# A minibinder against a DUF4149 domain-containing protein

The starting design is a 69-residue minibinder that lays two helices against a DUF4149 domain-containing protein from the Bacteroidota/Chlorobiota group. The first helix touches a hydrophobic patch, while the second supplies most of the interface.

Target: MKSLRMRYFFLPLFLLSLYVVWAQSDTFSQDFKKFRFQYKKNNRVGMWILGSWAVGNMLASGAVLAFAKPQDESKYFYQMNIMWNTVNLGLAGLGLYQNYQSDEMLTWQSVLAEHHQMQKILLFNAGLDVGYIMTGFFLKEKAKTAQKLPERLRGWGKSLILQGAFLLAFDVGLTIAHSKNGSKMQKFLEKVQITSTENGIGLIYFLH

Starting design: MSREIAERLVAALLAFFKAFLRADSDDDDGDDDDDDDNAFMFFLLYLNARQQLMIIQNSNRRRRRRRRR

Predicted structure:
Amino acid sequence: MKSLRMRYFFLPLFLLSLYVVWAQSDTFSQDFKKFRFQYKKNNRVGMWILGSWAVGNMLASGAVLAFAKPQDESKYFYQMNIMWNTVNLGLAGLGLYQNYQSDEMLTWQSVLAEHHQMQKILLFNAGLDVGYIMTGFFLKEKAKTAQKLPERLRGWGKSLILQGAFLLAFDVGLTIAHSKNGSKMQKFLEKVQITSTENGIGLIYFLH
Amino acid sequence: MSREIAERLVAALLAFFKAFLRADSDDDDGDDDDDDDNAFMFFLLYLNARQQLMIIQNSNRRRRRRRRR
Repeated sequence: MKSLRMRYFFLPLFLLSLYVVWAQSDTFSQDFKKFRFQYKKNNRVGMWILGSWAVGNMLASGAVLAFAKPQDESKYFYQMNIMWNTVNLGLAGLGLYQNYQSDEMLTWQSVLAEHHQMQKILLFNAGLDVGYIMTGFFLKEKAKTAQKLPERLRGWGKSLILQGAFLLAFDVGLTIAHSKNGSKMQKFLEKVQITSTENGIGLIYFLH
Repeated sequence: MSREIAERLVAALLAFFKAFLRADSDDDDGDDDDDDDNAFMFFLLYLNARQQLMIIQNSNRRRRRRRRR
């Protein structure tokens, strides 16, 4: 015994289940886009900070060299500041230019791989920054016994300490920003996997 | 292409540094004793350039408009 009311009763439930499946897939896509947006924003802000530091250093050091015409240790300090930050400015500009370009074909796997690689790169760079600071102190100590140009060693040493300290703060700060973004995405992925195992749907989006 | 552009930028920046260091050594001091210190500082500037380049290359991967299938 089958009635028309039984058929009409199940049709709305079927349509509701299709809507729920569609809504879950849309929510995951939005979380993926949010993660990528924050990743690019972190990098963009980092490049703006690096470039601003470089411009400020080059302008201040250039003005002192041009107008005060310092001698000895101070001359070498400001000269090295300019050289170091010419590199930072050029690469900050390149990074900003590339960051503002659109990404079109992204897979979840490639985005996650970029995130993990970025963390490895930033930690390696932080180690090098500590090396710059230590080299700066070494040059200042070497200057105490140097027979030739001890003022150059002192000036270069002070510059390395300043620039290394900034780069260390920059690399650590960017590492922290990326780690916060990664932790949020990890928690979302764990929730989606648990829910999808119960419903059998979310795993398909991880493969895309 | 973008890797090639980045490598050329690094090379140009390092060439600029070499010229700047040479201009400083035009003082009447002997140049032989400066070579080791200049080479070391050049190496450190190179490392800084590579550090920033690694960040940039990883942060800005280009999409591939390839359809293999």

All structures and outcomes here are computed rather than measured, so real binding may differ.

Each design makes replacements in the parent, the best binder so far. Residues spelled out in full are the binder's; three-letter names, such as Met83, are the target's.

## Along the helical interface

Q: Design 1 changes leucine 13 to valine, aspartate 37 to glutamate and arginine 63 to glutamate. The leucine grazes Thr86, the aspartate forms salt bridges with Lys142 and Arg152, and the arginine grazes Glu104. Gain or loss?

A: Seemingly neither; a predicted wash. Glutamate 37 keeps the bridges, probably because the charge is conserved. Valine 13 brushes Thr86 and Val87, and glutamate 63 nears the similarly charged Asp103.

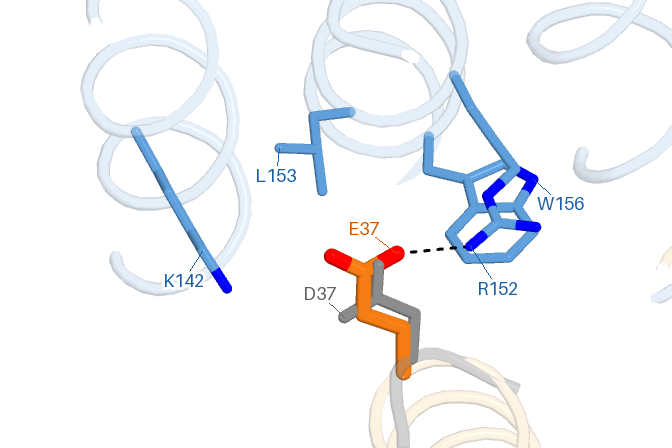
Aspartate 37 (gray) to glutamate (orange), with target Lys142 and Arg152 (blue). Here and below, any dashes link polar atoms that lie close in one sampled model; the text counts only contacts that most of the models share.

Q: Design 2 changes aspartate 34 to glutamate, alanine 49 to arginine and glutamine 52 to glutamate. The aspartate pairs with Arg152, the alanine skims Val87 and Leu91, and the glutamine rests against Leu50 and Leu91. How does binding fare?

A: Predicted binding is impaired, with no reliable placement. New charges beside hydrophobic residues may be responsible.

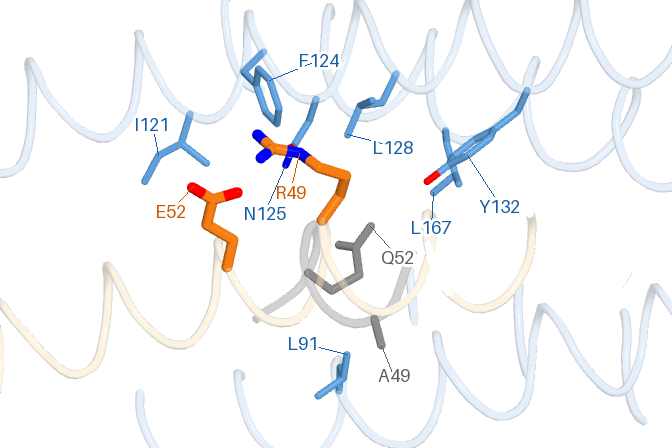
Glutamine 52 to glutamate and alanine 49 to arginine, overlaid on the parent's pose, with Leu91 and Tyr132.

Q: Design 3 changes leucine 45 to valine and alanine 49 to leucine. The original leucine contacts Met83 and Trp84; the alanine skims Val87 and Leu91. Does binding drop?

A: Yes, it is predicted to drop, and the pose is uncertain. Valine may reach too little, or position 49 may lack room.

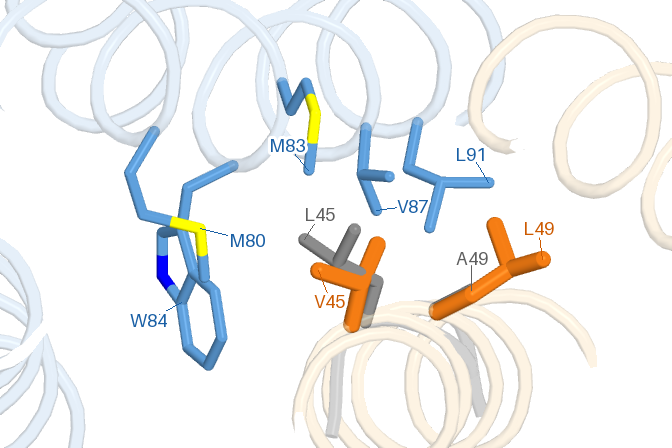
Leucine 45 to valine and alanine 49 to leucine, with Met83, Trp84 and Val87.

Q: Design 4 changes methionine 54 to serine, asparagine 58 to alanine and arginine 62 to glutamate. The methionine touches Ile121, the asparagine hydrogen-bonds to Tyr39 and the Glu114 backbone, and the arginine has no lasting partner. Is this a downgrade?

A: No, a predicted lateral move. Serine still touches Ile121, while alanine meets Met118 and bonds to Tyr39 through its backbone, which may suffice.

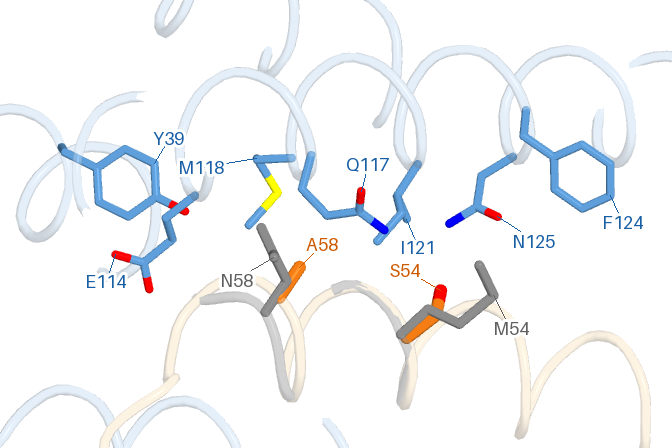
Asparagine 58 to alanine and methionine 54 to serine, with Tyr39, Met118 and Ile121.

Q: Design 5 changes leucine 21 to valine, aspartate 34 to glutamate and leucine 45 to phenylalanine. Both leucines contact Met83, and the aspartate pairs with Arg152. How does it compare?

A: It is expected to match the parent. Phenylalanine adds Val87, but valine loses Met83, possibly cancelling a benefit. Glutamate 34 keeps the Arg152 bridge, while aspartate 37 loses its own.

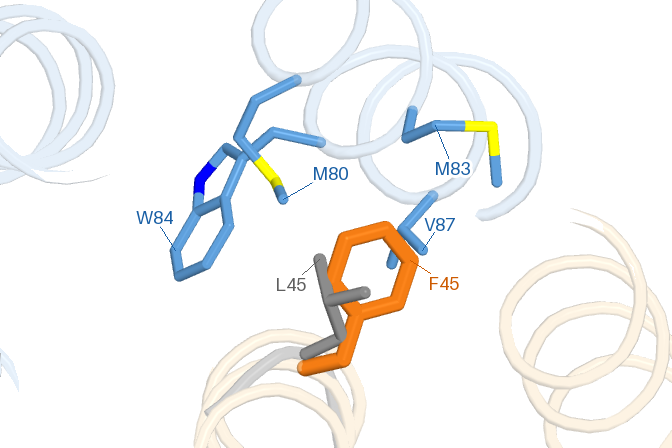
Leucine 45 to phenylalanine, with Met83, Trp84 and Val87.

Q: Design 6 changes phenylalanine 16 to tyrosine, phenylalanine 20 to valine and glutamine 52 to asparagine. Position 16 has no regular contact, 20 touches Met83, and 52 touches Leu50 and Leu91. Does it stick better?

A: No, predicted binding worsens, and no dependable pose emerges. The shorter side chains at 20 and 52 may miss their partners.

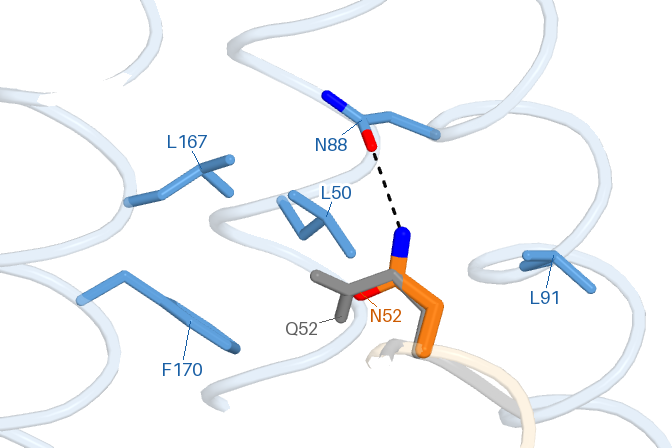
Glutamine 52 to asparagine, with Leu50 and Leu91.

## The ends of the second helix and the neighboring helix

Q: Design 7 changes aspartate 33 to glutamate and asparagine 58 to alanine. The aspartate has no consistent partner; the asparagine bonds to Tyr39 and Glu114. Gain or loss?

A: Neither, by prediction. Glutamate reaches Lys142 for a salt bridge, and alanine retains Tyr39 and Met118, again suggesting that this asparagine is dispensable.

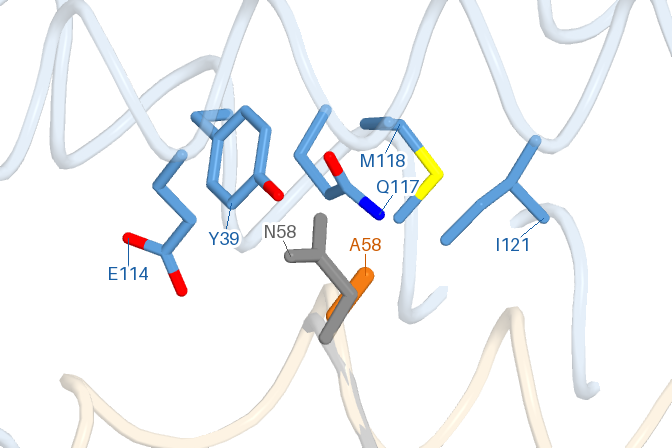
Asparagine 58 to alanine, with Tyr39 and Met118.

Q: Design 8 changes leucine 47 to phenylalanine, asparagine 58 to glutamine and asparagine 60 to leucine. Their partners include Tyr132, Tyr39 and Gln98, respectively. What happens to binding?

A: Modelled binding is impaired, with the binder's position unresolved. Added bulk may crowd the interface, though no single replacement can be blamed.

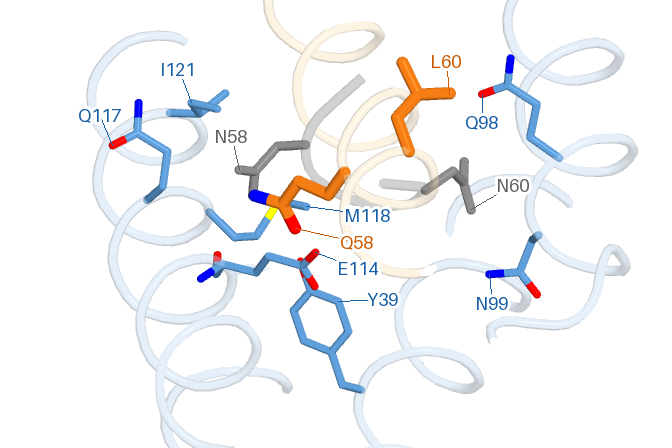
Asparagine 58 to glutamine and asparagine 60 to leucine, overlaid on the parent's pose, with Tyr39 and Gln98.

Q: Design 9 changes leucine 9 to glutamate and phenylalanine 40 to tyrosine. The leucine lacks a stable contact; the phenylalanine lies against Thr135. Does binding drop?

A: Yes, computed binding drops. Both replacements add polarity, but without a trustworthy pose, contacts cannot explain the loss.

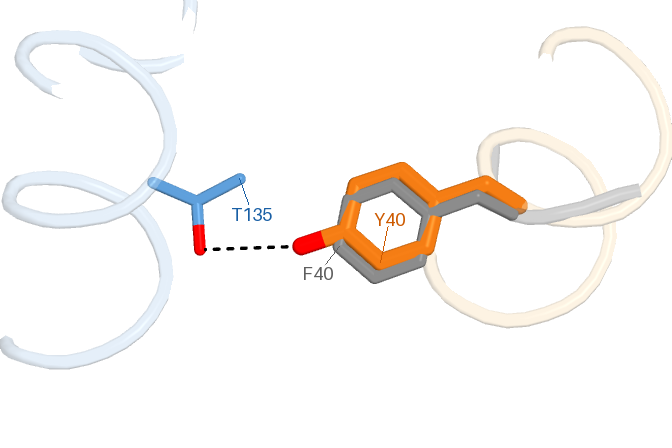
Phenylalanine 40 to tyrosine, with Thr135.

Q: Design 10 changes leucine 13 to isoleucine, phenylalanine 17 to leucine and arginine 61 to proline. Position 13 grazes Thr86, 17 covers Met83, Thr86 and Val87, and 61 touches Glu114. Is this a downgrade?

A: No, a large predicted upgrade, which succeeds the starting design as parent. Isoleucine settles against Val87, leucine 17 keeps Met83, and proline keeps Glu114. Leucine 53 now meets Leu91, and serine 59 hydrogen-bonds to Asn43. Better helix seating or a stiffer loop could contribute.

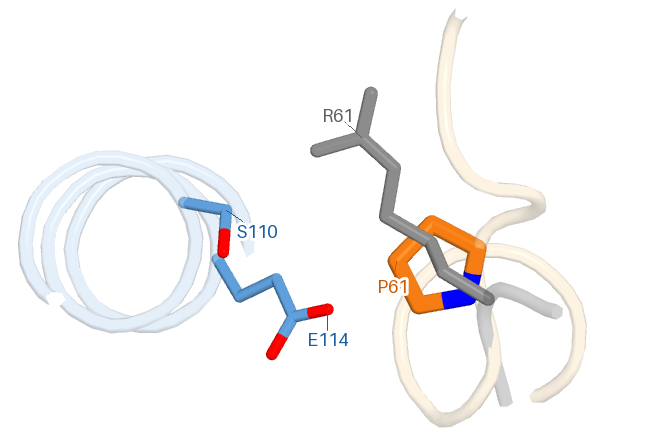
Arginine 61 to proline, with Ser110 and Glu114.

## The central face and the charged edge

Q: Design 11 changes aspartate 28 to glutamine, leucine 44 to glutamate and serine 59 to asparagine. The aspartate pairs with Arg152, the leucine nestles among Trp84, Tyr132 and Leu160, and the serine bonds to Asn43. How does it compare?

A: It is expected to underperform the parent badly, and its pose shifts. Glutamine 28 bonds to Tyr76, while positions 44 and 59 disengage. A charge at leucine 44's hydrophobic site is a plausible cause.

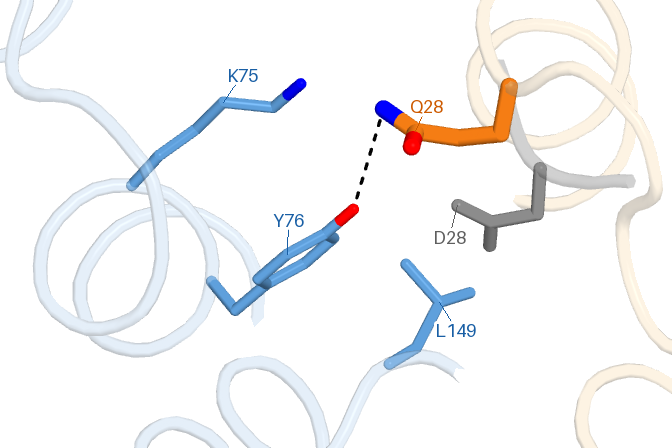
Aspartate 28 to glutamine, with Tyr76 and Leu149, the parent overlaid on the new pose.

Q: Design 12 changes methionine 41 to leucine and glutamine 51 to asparagine. The methionine contacts Met80, Trp156 and Leu160; the glutamine touches Leu128 and hydrogen-bonds with Asn125, Asp129 and Tyr132. Does it stick better?

A: No, predicted binding is far worse. Leucine misses Leu160, and asparagine loses Leu128 and Asp129. Similar chemistry apparently cannot make up for shorter reach.

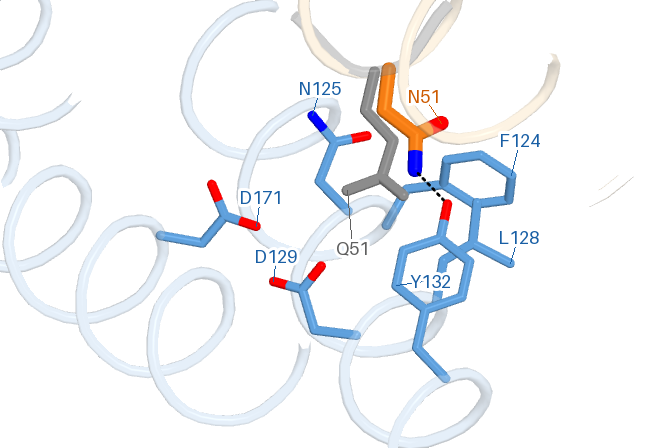
Glutamine 51 to asparagine, with Asn125, Asp129 and Tyr132.

Q: Design 13 changes alanine 6 to glycine, aspartate 34 to valine and aspartate 37 to glutamate. The alanine brushes Leu94 and Gln98; both aspartates pair with Arg152, and 37 also with Lys142. Gain or loss?

A: A predicted gain, and the new parent. Glutamate keeps its bridges and adds Leu153, asparagine 38 bonds to Arg152, and glycine and valine make only glancing contact. Glutamate 37 also appears in the neutral design 1, so its companions may matter.

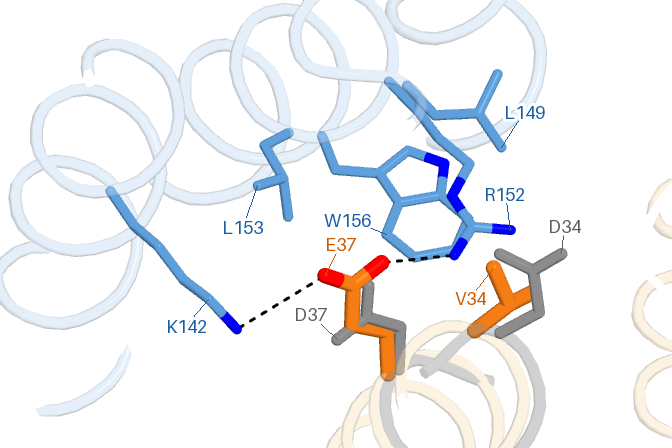
Aspartate 37 to glutamate and aspartate 34 to valine, with Lys142, Arg152 and Leu153.

Q: Design 14 changes leucine 44 to phenylalanine, leucine 45 to glutamine and arginine 63 to tyrosine. Position 44 touches Tyr132 and Leu160, 45 touches Met83 and Trp84, and 63 bonds with Glu104. How does binding fare?

A: Computed binding is impaired. Phenylalanine trades Leu160 for Thr135, and tyrosine loses Glu104. Glutamine keeps Met83 and Trp84, but its polar amide probably suits them poorly.

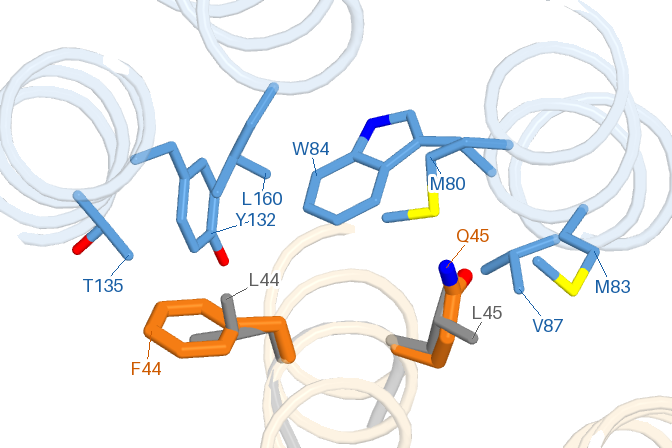
Leucine 44 to phenylalanine and leucine 45 to glutamine, with Trp84, Tyr132 and Leu160.

Q: Design 15 changes aspartate 28 to tyrosine and leucine 45 to phenylalanine. The aspartate now pairs with Lys148; the leucine contacts Met83 and Trp84. Does binding drop?

A: No, it is predicted to climb, and this becomes the parent. Tyrosine lies against Lys148 and Leu149, and phenylalanine adds Met80. Broader aromatic packing may help, although phenylalanine 45 brings no net gain in design 5.

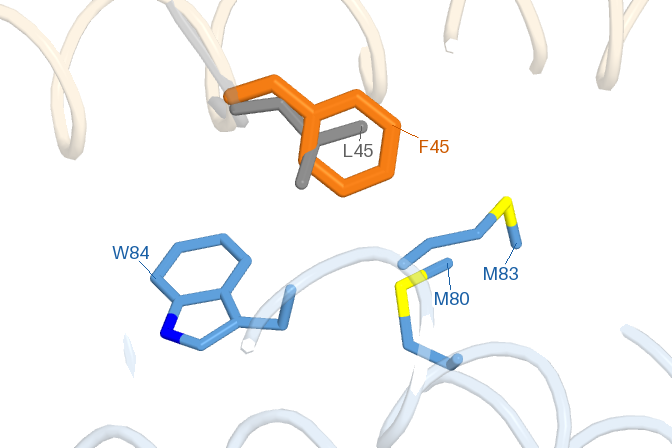
Leucine 45 to phenylalanine, with Met80, Met83 and Trp84.

## Around Val87 and the hydrogen-bonding sites

Q: Design 16 changes isoleucine 13 to glycine, alanine 49 to valine and asparagine 58 to aspartate. The isoleucine contacts Thr86 and Val87, the alanine skims Val87 and Leu91, and the asparagine bonds to Tyr39 and Glu114. Is this a downgrade?

A: Yes, a large predicted downgrade. Valine meets Val87, but glycine loses contact, and aspartate gives up Tyr39 while sitting near the negative Glu114. Lost packing and repulsion are both plausible causes.

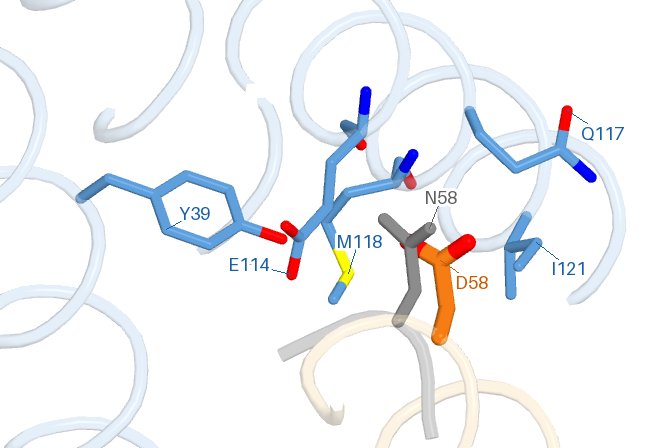
Asparagine 58 to aspartate, with Tyr39, Glu114 and Met118.

Q: Design 17 changes serine 2 to leucine, asparagine 48 to leucine and arginine 62 to glycine. The serine bonds to Gln98, the asparagine to Asn88 and Tyr132, and the arginine grazes Gln101 and Glu104. How does it compare?

A: It is expected to fall far below the parent. Leucine 2 touches Tyr97 and Gln98, and glycine brushes Leu106. Leucine 48 preserves packing but cannot bond to Asn88. That loss, or the thinner packing along the first helix, may explain the result.

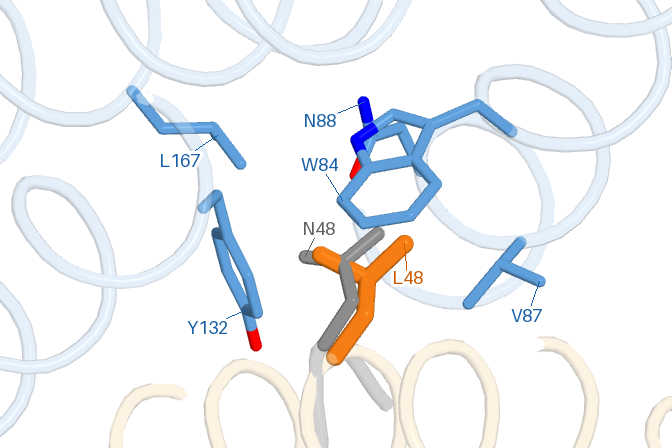
Asparagine 48 to leucine, with Trp84, Asn88 and Tyr132.

## The whole interface

Design 15 is the best overall, predicted to bind far better than the start. It carries the replacements from designs 10, 13 and 15.

Final design: MSREIGERLVAAILAFLKAFLRADSDDYDGDDDVDDENAFMFFLFYLNARQQLMIIQNSNPRRRRRRRR

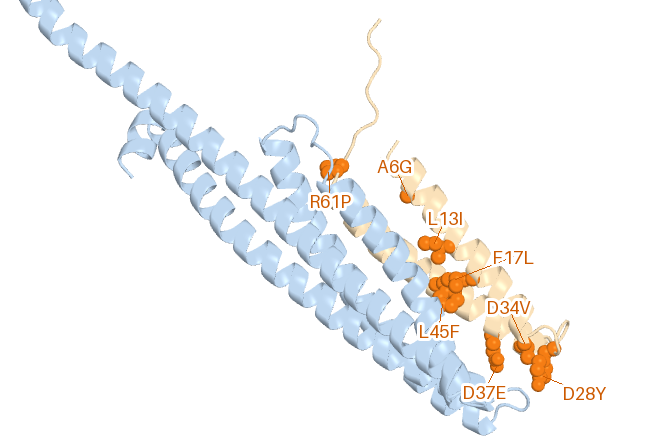
The final complex, with the target pale blue, the binder pale orange and the changed side chains as orange spheres.

The predictions favor a hydrophobic core: isoleucine 13, leucine 17 and phenylalanine 20 around Met83 and Val87, with methionine 41, leucine 44 and phenylalanine 45 around Met80, Trp84 and Leu160. Beside it, they favor keeping asparagine 48 to bond with Asn88 and glutamine 51 to reach Asp129. Position 37 suits an acid facing Lys142 and Arg152, while the loops accommodate tyrosine 28 and proline 61. Position 58 accepts asparagine or alanine.

The predictions disfavor polar or charged residues at 44 and 45, shorter side chains at 41 and 51, enlarging alanine 49, replacing glutamine 52, and an acid at 58. Because every design combines replacements, these preferences remain inferences.